# Mutating a minibinder against thiosulfate dehydrogenase

The target is thiosulfate dehydrogenase from Deinococci, possibly a single domain of it: MNRYLSVGIFAAGLGLCAVAAQPQSGGFTAAQATQGQAIYANHCASCHGAKLQGGAGPALSGSTFASTWESGGKTADDLYYIIHTQMPLTAPGSLSEAQYLSVTAYILQQNGYKPGNVALSSKNLKSVKLTKK

The starting design is a 93-residue minibinder: GLLDEAKRFDRFFRRIRERLKKRAKDKKLLKRVYRGMSRAFQYLQKRFNDFRIEVRKSDGGDPRDKKEPKNIPEIIPRMLRMMARFRKYIDRI

Predicted complex (target, then binder):
């Protein structure tokens, strides 16, 4: 009769912080960016240009976007915060949360950030780093 | 500080408008002045936005969970309205 060797499963207690802000690949969906394009055209382009090239307001692409938003450890949370609370300057905060998230996604896509399967939301804004590399 | 800087820019824009009344039909000059005013406005707007971001980060947390900072000072919307009227005038001449 063969005896079983009992191998105890050792449960390691993990003292991990419950907060795990993980960078998310993509961090917005193509559908959000498409919806954001319409929002941008209707509410943002008159000041920032139809091609994000700037006008009365700063460019939202190129070197101006890079120096303003892609420096200093900023995330989509910082960009969304300013857009959501201050824009459009003629009617700050007048859009819905979903509209502001969608236009933020559009601006990210126009700056070369790739969409993925996870929608941009309050839960992942801080995880979407504004660095191209 | 930042409010004082905004007041100086507001006074500057008013003085430019007054000085340009004598040359109100020089479209090329007015466009050049408008671009200068736009750059100054964008610099001031960036200063306010940077301040708002810093304050929010020092308080911590999601902006939707916190009492929102008040809207930008009345100076910024007033300057925007003045620039919009000035741009419309330039387009008409």
């Amino acid at each position: 009769m063969n005896r079983y060797l009992s191998v105890g499963i050792f449960a390691a207690g993990l003292g991990l912080c419950a907060v795990a802000a993980q960078p998310q690949s993509g961090g917005f969906t193509a559908a959000q960016a498409t919806q954001g394009q319409a929002i941008y055209a209707n509410h943002c382009a008159s000041c920032h240009g139809a091609k994000l090239q700037g006008g009365a307001g700063p460019a939202l692409s190129g070197s101006t976007f890079a120096s303003t938003w892609e420096s200093g450890g900023k995330t989509a949370d910082d960009l969304y915060y300013i857009i959501h609370t201050q824009m459009p300057l003629t009617a700050p905060g007048s859009l819905s949360e979903a509209q502001y998230l969608s236009v933020t996604a559009y601006i990210l896509q126009q700056n070369g950030y790739k969409p993925g399967n996870v929608a941009l939301s309050s839960k992942n804004l801080k995880s979407v780093k504004l660095t191209k590399k | 500080g930042l409010l004082d800087e905004a007041k100086r820019f507001d006074r500057f824009f008013r003085r430019i408008r007054e000085r340009l009344k004598k040359r109100a039909k020089d479209k090329k000059l007015l466009k050049r002045v408008y671009r200068g005013m736009s750059r100054a406005f964008q610099y001031l707007q960036k200063r306010f936005n940077d301040f708002r971001i810093e304050v929010r980060k020092s308080d911590g947390g999601d902006p939707r969970d916190k009492k929102e900072p008040k809207n930008i000072p009345e100076i910024i919307p007033r300057m925007l309205r003045m620039m919009a009227r000035f741009r419309k005038y330039i387009d008409r001449i």

Nothing here is measured in a lab: the structures are computed, and each effect is judged from how a prediction rates the interface.

The starting binder meets the target mainly through helix 2. At one end, its Ser38 and Gln42 hydrogen-bond to the backbone of the target's Gly55–Gly57 loop. Further along, its Asn49 and Ile53 rest against target Ile82, with Ile53 also reaching Trp69. At the far end, its Arg56 and Lys57 form salt bridges with target Asp77 and Asp78. Binder Phe41 and, from helix 3, Leu80 lie against target Leu89.

Each candidate is made from the best design so far, the parent, and compared with it.

## Arg56Leu and Pro69Ile

Together, Arg56Leu and Pro69Ile are predicted to impair binding severely. In the parent, Arg56 pairs with target Asp77 and leans on Tyr81, while Pro69 sits in a loop without a stable target contact. Leucine cannot keep the salt bridge, a plausible cause, but the candidate cannot be placed reliably on the target and the loop mutation may contribute.

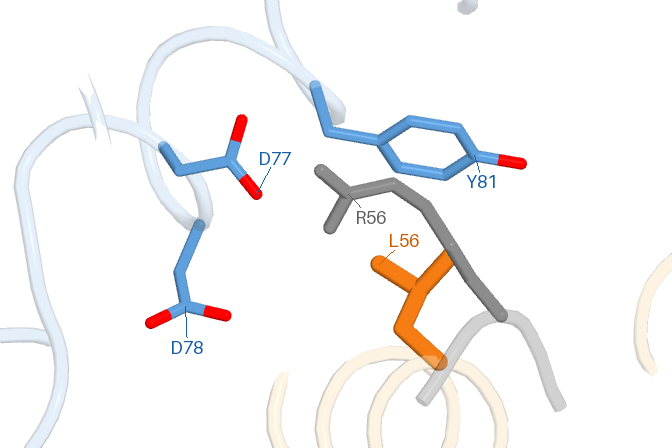
Arg56Leu beside target Asp77, Asp78 and Tyr81, with the old side chain gray, the new one orange and target residues blue. The close-ups each come from a single predicted structure, whose polar contacts are dashed; the text follows the consensus of the predictions, so the two can differ.

## Arg56Asn

Predicted affinity decreases with Arg56Asn alone. The binding mode is again uncertain, so the new contacts are unknown. Asparagine is polar but short and neutral, which suggests that the site by target Asp77 and Tyr81 needs arginine's charge, its reach, or both.

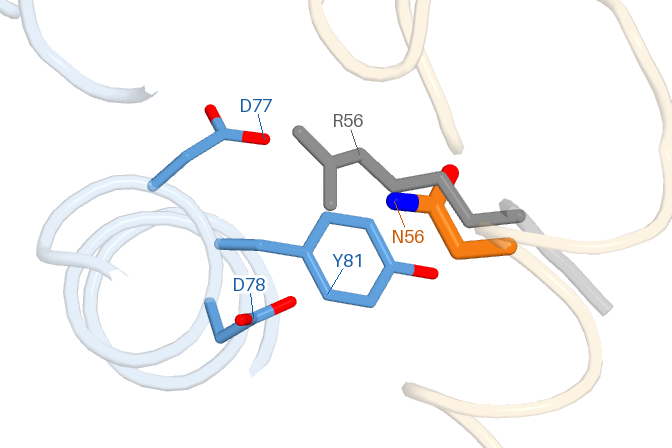
Arg56Asn with target Asp77, Asp78 and Tyr81.

## Lys46Met

Lys46Met is predicted to be harmless. On helix 2, the lysine lies against target Thr68, whereas methionine finds no lasting partner. That contact seems dispensable, but with nothing gained the parent stays.

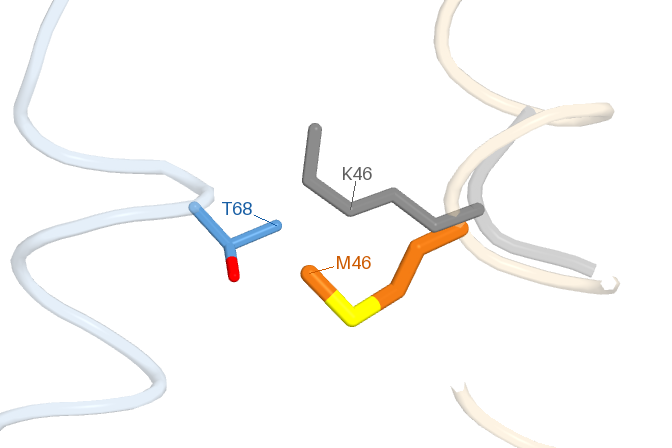
Lys46Met near target Thr68.

## Ile72Met

With Ile72Met, predicted binding is essentially unchanged. One hydrophobic loop residue replaces another, and neither engages the target consistently in this background. Isoleucine is retained.

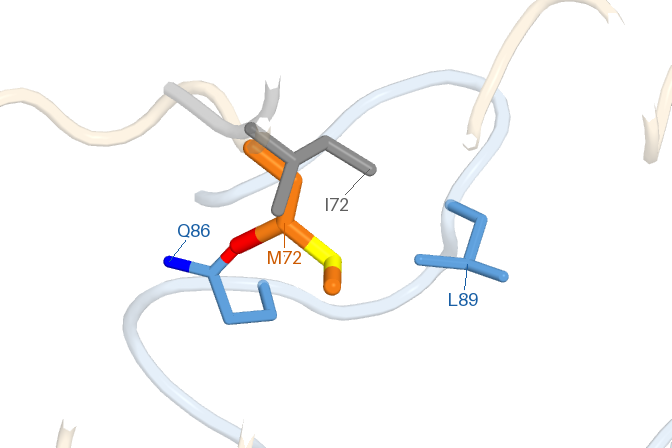
Ile72Met with target Gln86 and Leu89.

## Asn49Phe, Arg56Ile and Glu68Asp

Combining Asn49Phe, Arg56Ile and Glu68Asp greatly reduces predicted binding, and no trustworthy pose emerges. Isoleucine cannot pair with target Asp77, and phenylalanine may be too bulky where Asn49 meets target Ile82. Binder Glu68 is a loop residue with no regular partner. The effects cannot be separated, though every candidate lacking Arg56 has fared worse.

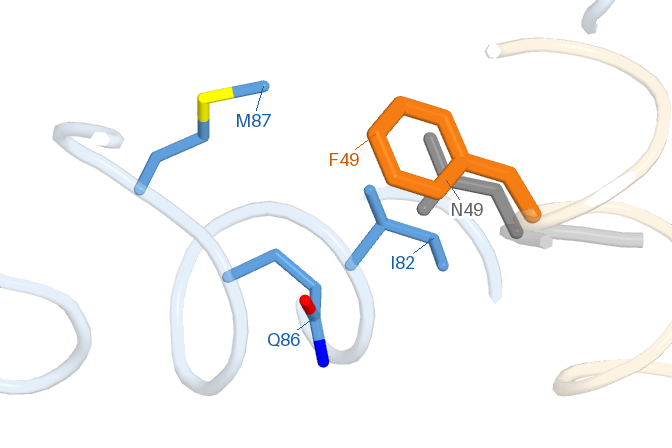
Asn49Phe among target Ile82, Gln86 and Met87.

## Ala84Leu

Ala84Leu is predicted to improve binding and is carried forward. Neither side chain makes a persistent target contact from this helix 3 position, but neighboring binder Met83 now meets target Ala56. The benefit may be indirect, with the larger leucine adjusting how helix 3 sits.

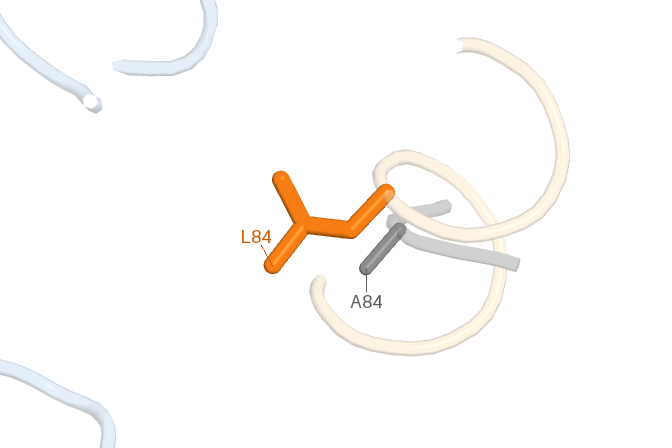
Ala84Leu, with no target residue near enough to draw.

## Asp50Met and Arg87Lys

Predicted affinity increases with Asp50Met and Arg87Lys, and both enter the parent. Asp50 on helix 2 has no stable target contact, whereas methionine reaches target Trp69 and Lys74. A flexible, nonpolar side chain suits an indole ring and the hydrocarbon stem of a lysine. Position 87 on helix 3 stays out of the interface, so Met50 is the likelier contributor, although it is not tested alone.

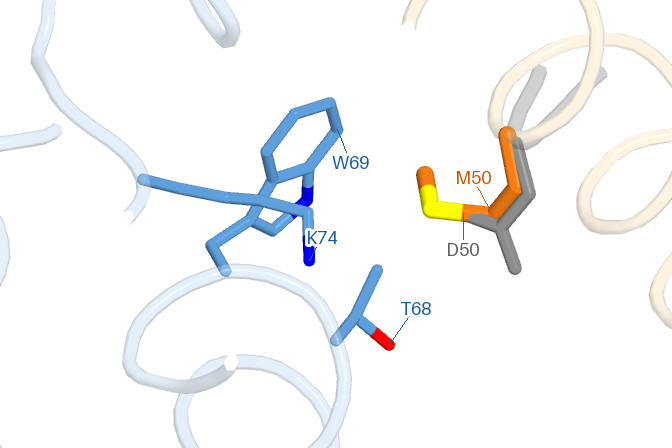
Asp50Met with target Thr68, Trp69 and Lys74.

## Pro73Arg

Pro73Arg leaves predicted affinity about where it was and is not kept. Trading a rigid ring for a long, charged chain is a big chemical change, but neither loop residue holds on to the target.

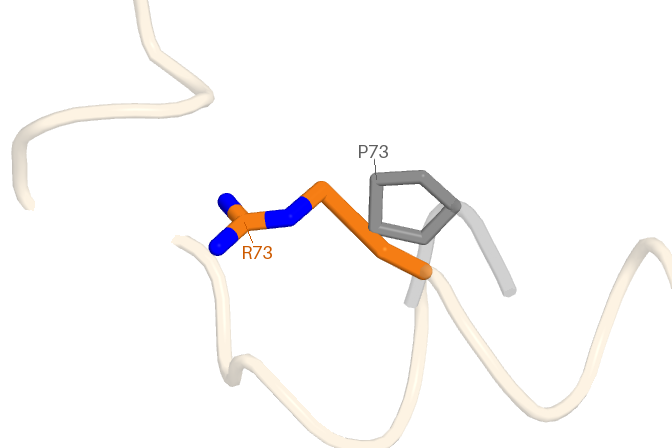
Pro73Arg, with no target residue within drawing range.

## Pro63Gly

The mutation Pro63Gly is predicted to be neutral. Glycine allows a loop more freedom, but this position has no consistent target partner before or after. The parent keeps proline.

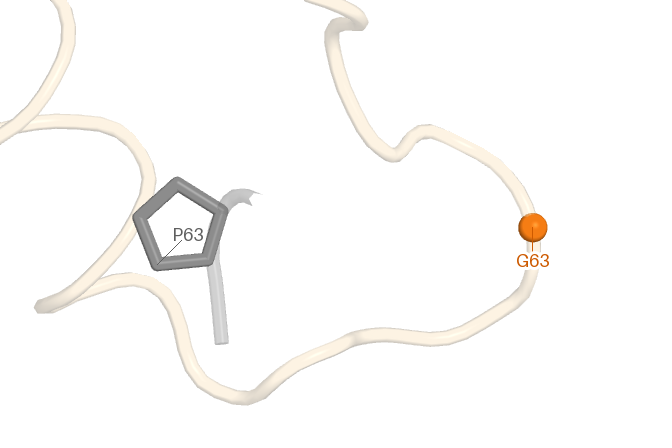
Pro63Gly, with the old binder overlaid on the new pose and no target residue close enough to show.

## Ser38Pro and Lys46Glu

The pair Ser38Pro and Lys46Glu is predicted to be very harmful. Ser38 loses its hydrogen bond to the backbone of target Gly55, and proline only grazes Gly55 and Ala56. Glu46 gains a hydrogen bond to target Thr68, which does not rescue the candidate. Proline lacks a backbone NH and may distort helix 2, though the charge reversal at 46 could also matter.

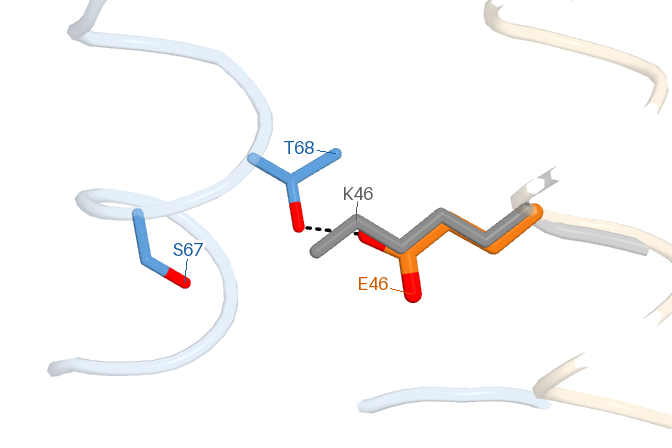
Lys46Glu next to target Ser67 and Thr68.

## Lys46Ile

Predicted binding is improved by Lys46Ile, which joins the parent. The side chain switches from target Thr68 to Pro58, whose ring offers a nonpolar surface. Binder Gln45 also gains contact with Pro58 and takes over from Gln42 in hydrogen-bonding to the backbone of target Ala56. Binder Leu80 reaches target Cys47, while binder Phe41 leaves target Leu89.

Methionine at 46 brought no gain in an earlier parent, so isoleucine's compact, branched shape may matter more than hydrophobicity alone.

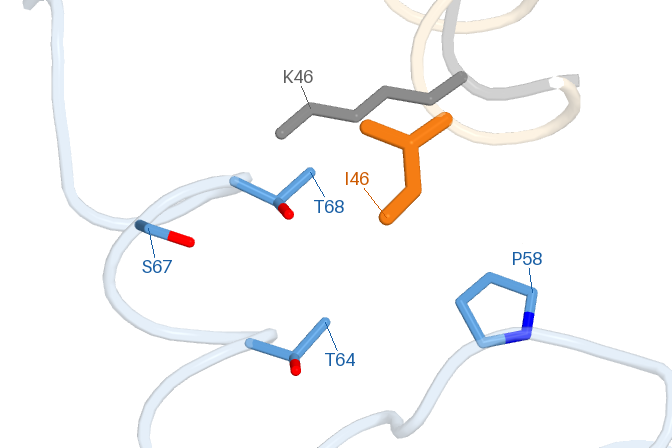
Lys46Ile with target Pro58, Thr64, Ser67 and Thr68.

## Glu54Asp

Glu54Asp makes no appreciable difference to predicted binding and is left behind. It shortens a helix 2 side chain while keeping its charge, and neither version settles against the target.

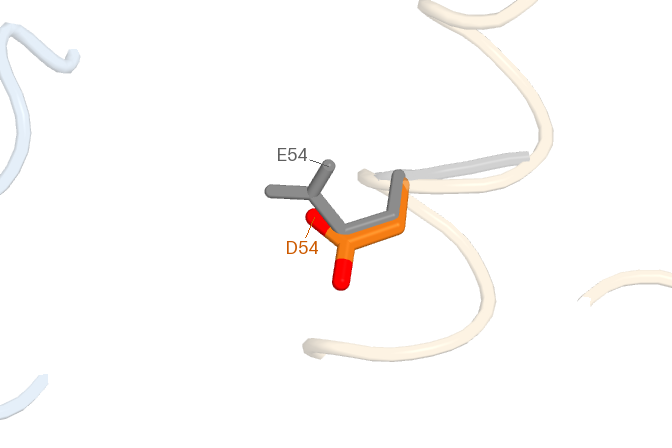
Glu54Asp, too far from the target for any of its residues to be drawn.

## Phe41Ala, Arg52Lys and Glu68Ala

Predicted affinity decreases when Phe41Ala, Arg52Lys and Glu68Ala are made together. Arg52 lies against target Tyr81 and Gln86 and hydrogen-bonds to the latter, while lysine keeps only the Gln86 packing. Binder Phe41 and Glu68 merely brush the target in the parent, though removing the phenyl ring could disturb the binder's own packing. Other contacts shift too, with binder Ile76 leaving target Leu89 and binder Gln45 reaching it. No single mutation can be blamed.

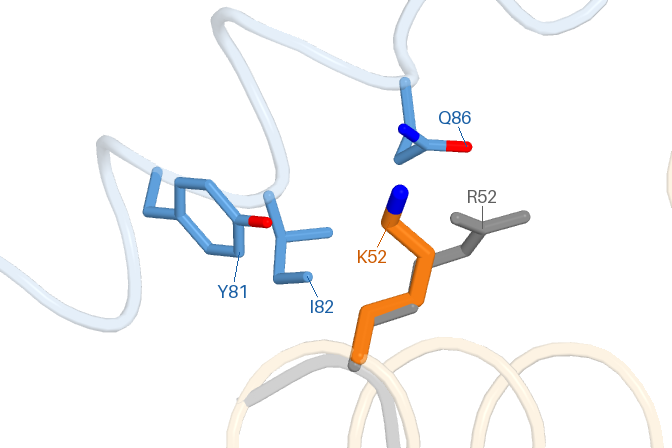
Arg52Lys beside target Tyr81, Ile82 and Gln86.

## Ser58Tyr

Ser58Tyr is predicted to impair binding. The position lies in the loop just past helix 2, and neither serine nor tyrosine has a lasting target partner. The contacts do not explain this loss.

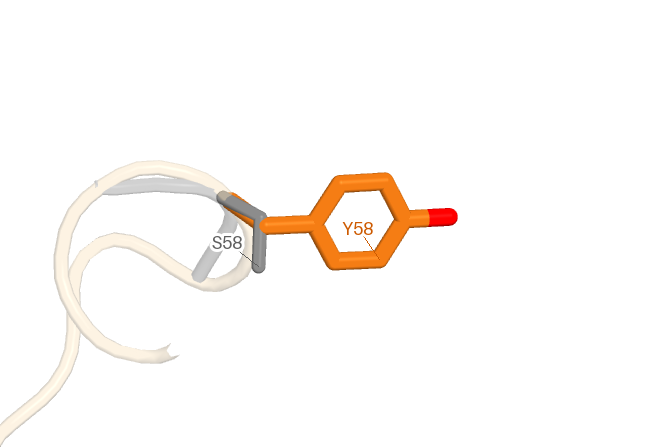
Ser58Tyr, with no target residue near enough to appear.

## Ser38Ala, Arg52Tyr and Leu80Met

The combination of Ser38Ala, Arg52Tyr and Leu80Met is predicted to be helpful, and all three are carried forward. Met80 keeps leucine's contacts with target Cys47 and Leu89 and adds Ala56, while binder Leu84 now reaches Cys47 too. Ala38 and Tyr52 touch the target only lightly, giving up hydrogen bonds to its Gly55 and Gln86 respectively.

Better nonpolar packing from helix 3 may outweigh those losses, and alanine also favors a helix, but the credit belongs to the set. Since the Ser38 hydrogen bond can be spared here, its loss alone probably does not explain the earlier result with Ser38Pro and Lys46Glu.

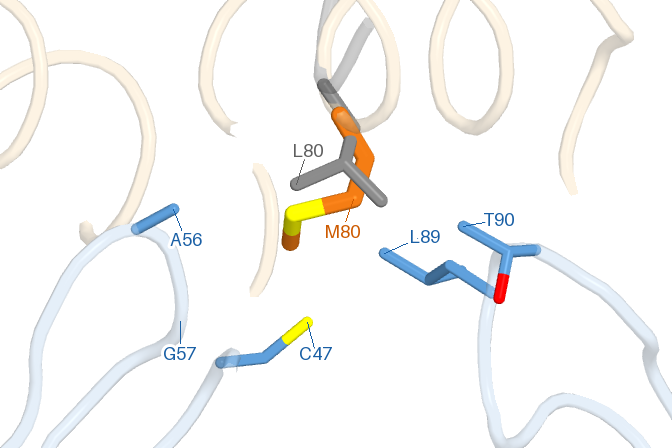
Leu80Met among target Cys47, Ala56, Gly57, Leu89 and Thr90.

## Phe48Tyr

Predicted binding is about the same with Phe48Tyr, so phenylalanine stays. Neither ring engages the target steadily from this helix 2 position. Binder Gln42 gains a hydrogen bond to the backbone of target Gly57, without evident benefit.

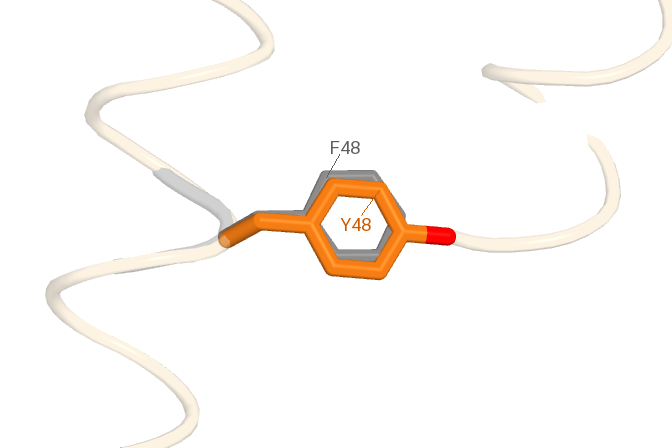
Phe48Tyr, with no target residue close enough to include.

## Tyr52Val and Lys88Glu

Tyr52Val with Lys88Glu is predicted to be harmless, but does not displace the parent. Valine nestles against target Tyr81 and Ile82, which tyrosine only skims. Position 88 on helix 3 has no stable target contact with either charge. Both mutations could be neutral, or their effects could cancel.

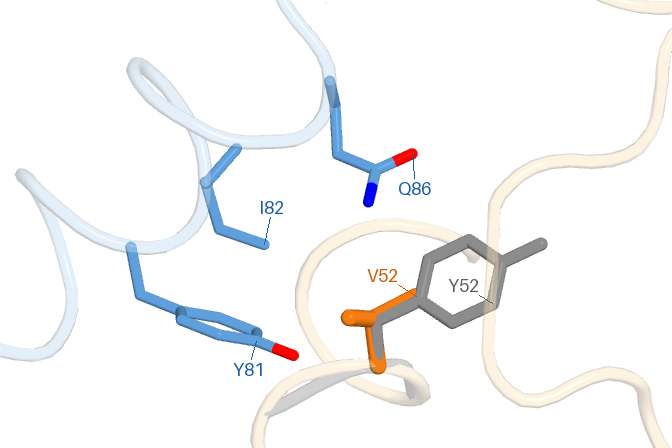
Tyr52Val with target Tyr81, Ile82 and Gln86.

## Pro73Arg and Met80Val

Pairing Pro73Arg with Met80Val reduces predicted binding. Valine keeps target Leu89 and picks up Thr90, but loses Cys47 and Ala56. Arg73 still has no regular target partner and was neutral alone in an earlier parent, so the shorter side chain at 80 is the probable cause.

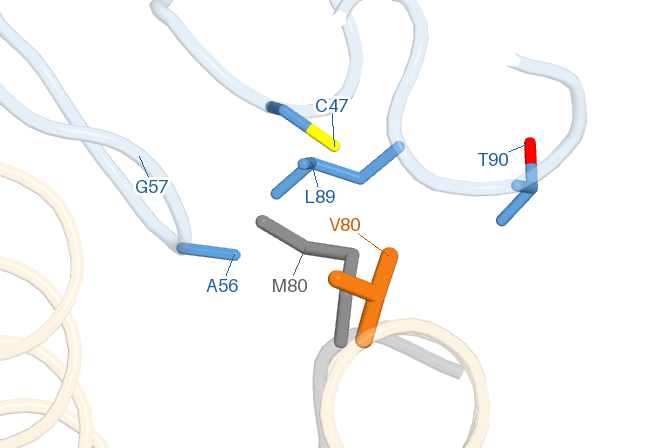
Met80Val with target Cys47, Ala56, Gly57, Leu89 and Thr90.

## Tyr52Val

On its own, Tyr52Val leaves predicted affinity essentially unchanged, and tyrosine is retained. Valine again turns glancing contacts into packing against target Tyr81 and Ile82, which apparently adds little. This also suggests that Lys88Glu was not masking a gain.

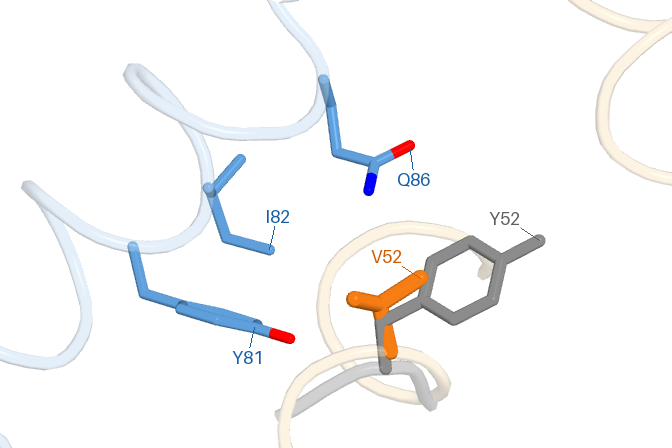
Tyr52Val beside target Tyr81, Ile82 and Gln86.

## The resulting design

The best design comes from the Ser38Ala, Arg52Tyr and Leu80Met candidate, and it inherits Lys46Ile, Asp50Met, Ala84Leu and Arg87Lys. Its predicted binding is greatly improved over the start, and its interface is modelled with confidence.

Its sequence is: GLLDEAKRFDRFFRRIRERLKKRAKDKKLLKRVYRGMARAFQYLQIRFNMFYIEVRKSDGGDPRDKKEPKNIPEIIPRMMRMMLRFKKYIDRI

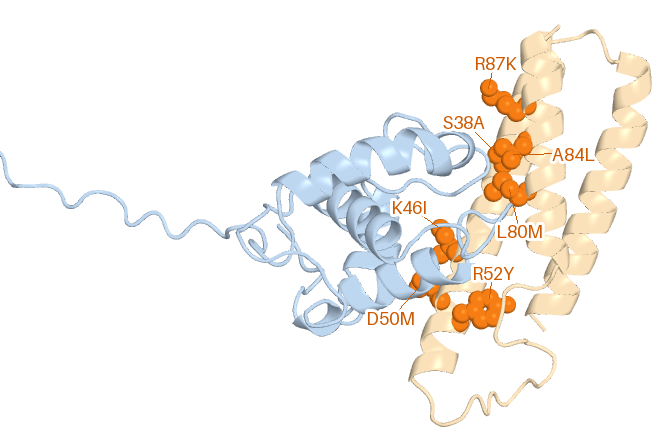
The whole final complex, with the target pale blue, the binder pale orange and side chains that differ from the start as orange spheres.

## What this target wants from a binder

The predictions favor positive charge at the end of helix 2, where binder Arg56 and Lys57 meet target Asp77 and Asp78. The evidence is strongest for Arg56, as Lys57 is never varied.

Along the middle of that helix, they favor nonpolar side chains: a branched Ile46 against target Pro58, a long Met50 across target Thr68, Trp69 and Lys74, and the original Ile53 against target Trp69 and Ile82. On helix 3, they favor the reach of Met80 across target Cys47, Ala56 and Leu89, flanked by binder Ile76 and Leu84. Both methionines arrive alongside other mutations, so their individual value is inferred.

The backbone of target Gly55 and Ala56 takes hydrogen bonds from binder Tyr34, Gln42 and Gln45 in the final model, and the backbone of binder Ile72 bonds to target Gln86. Binder position 52 accepts tyrosine or valine about equally.

The predictions argue against replacing Arg56, shortening position 80 to valine, or putting tyrosine at 58. They also disfavor proline at 38 combined with glutamate at 46, and trimming Phe41, Arg52 and Glu68 together.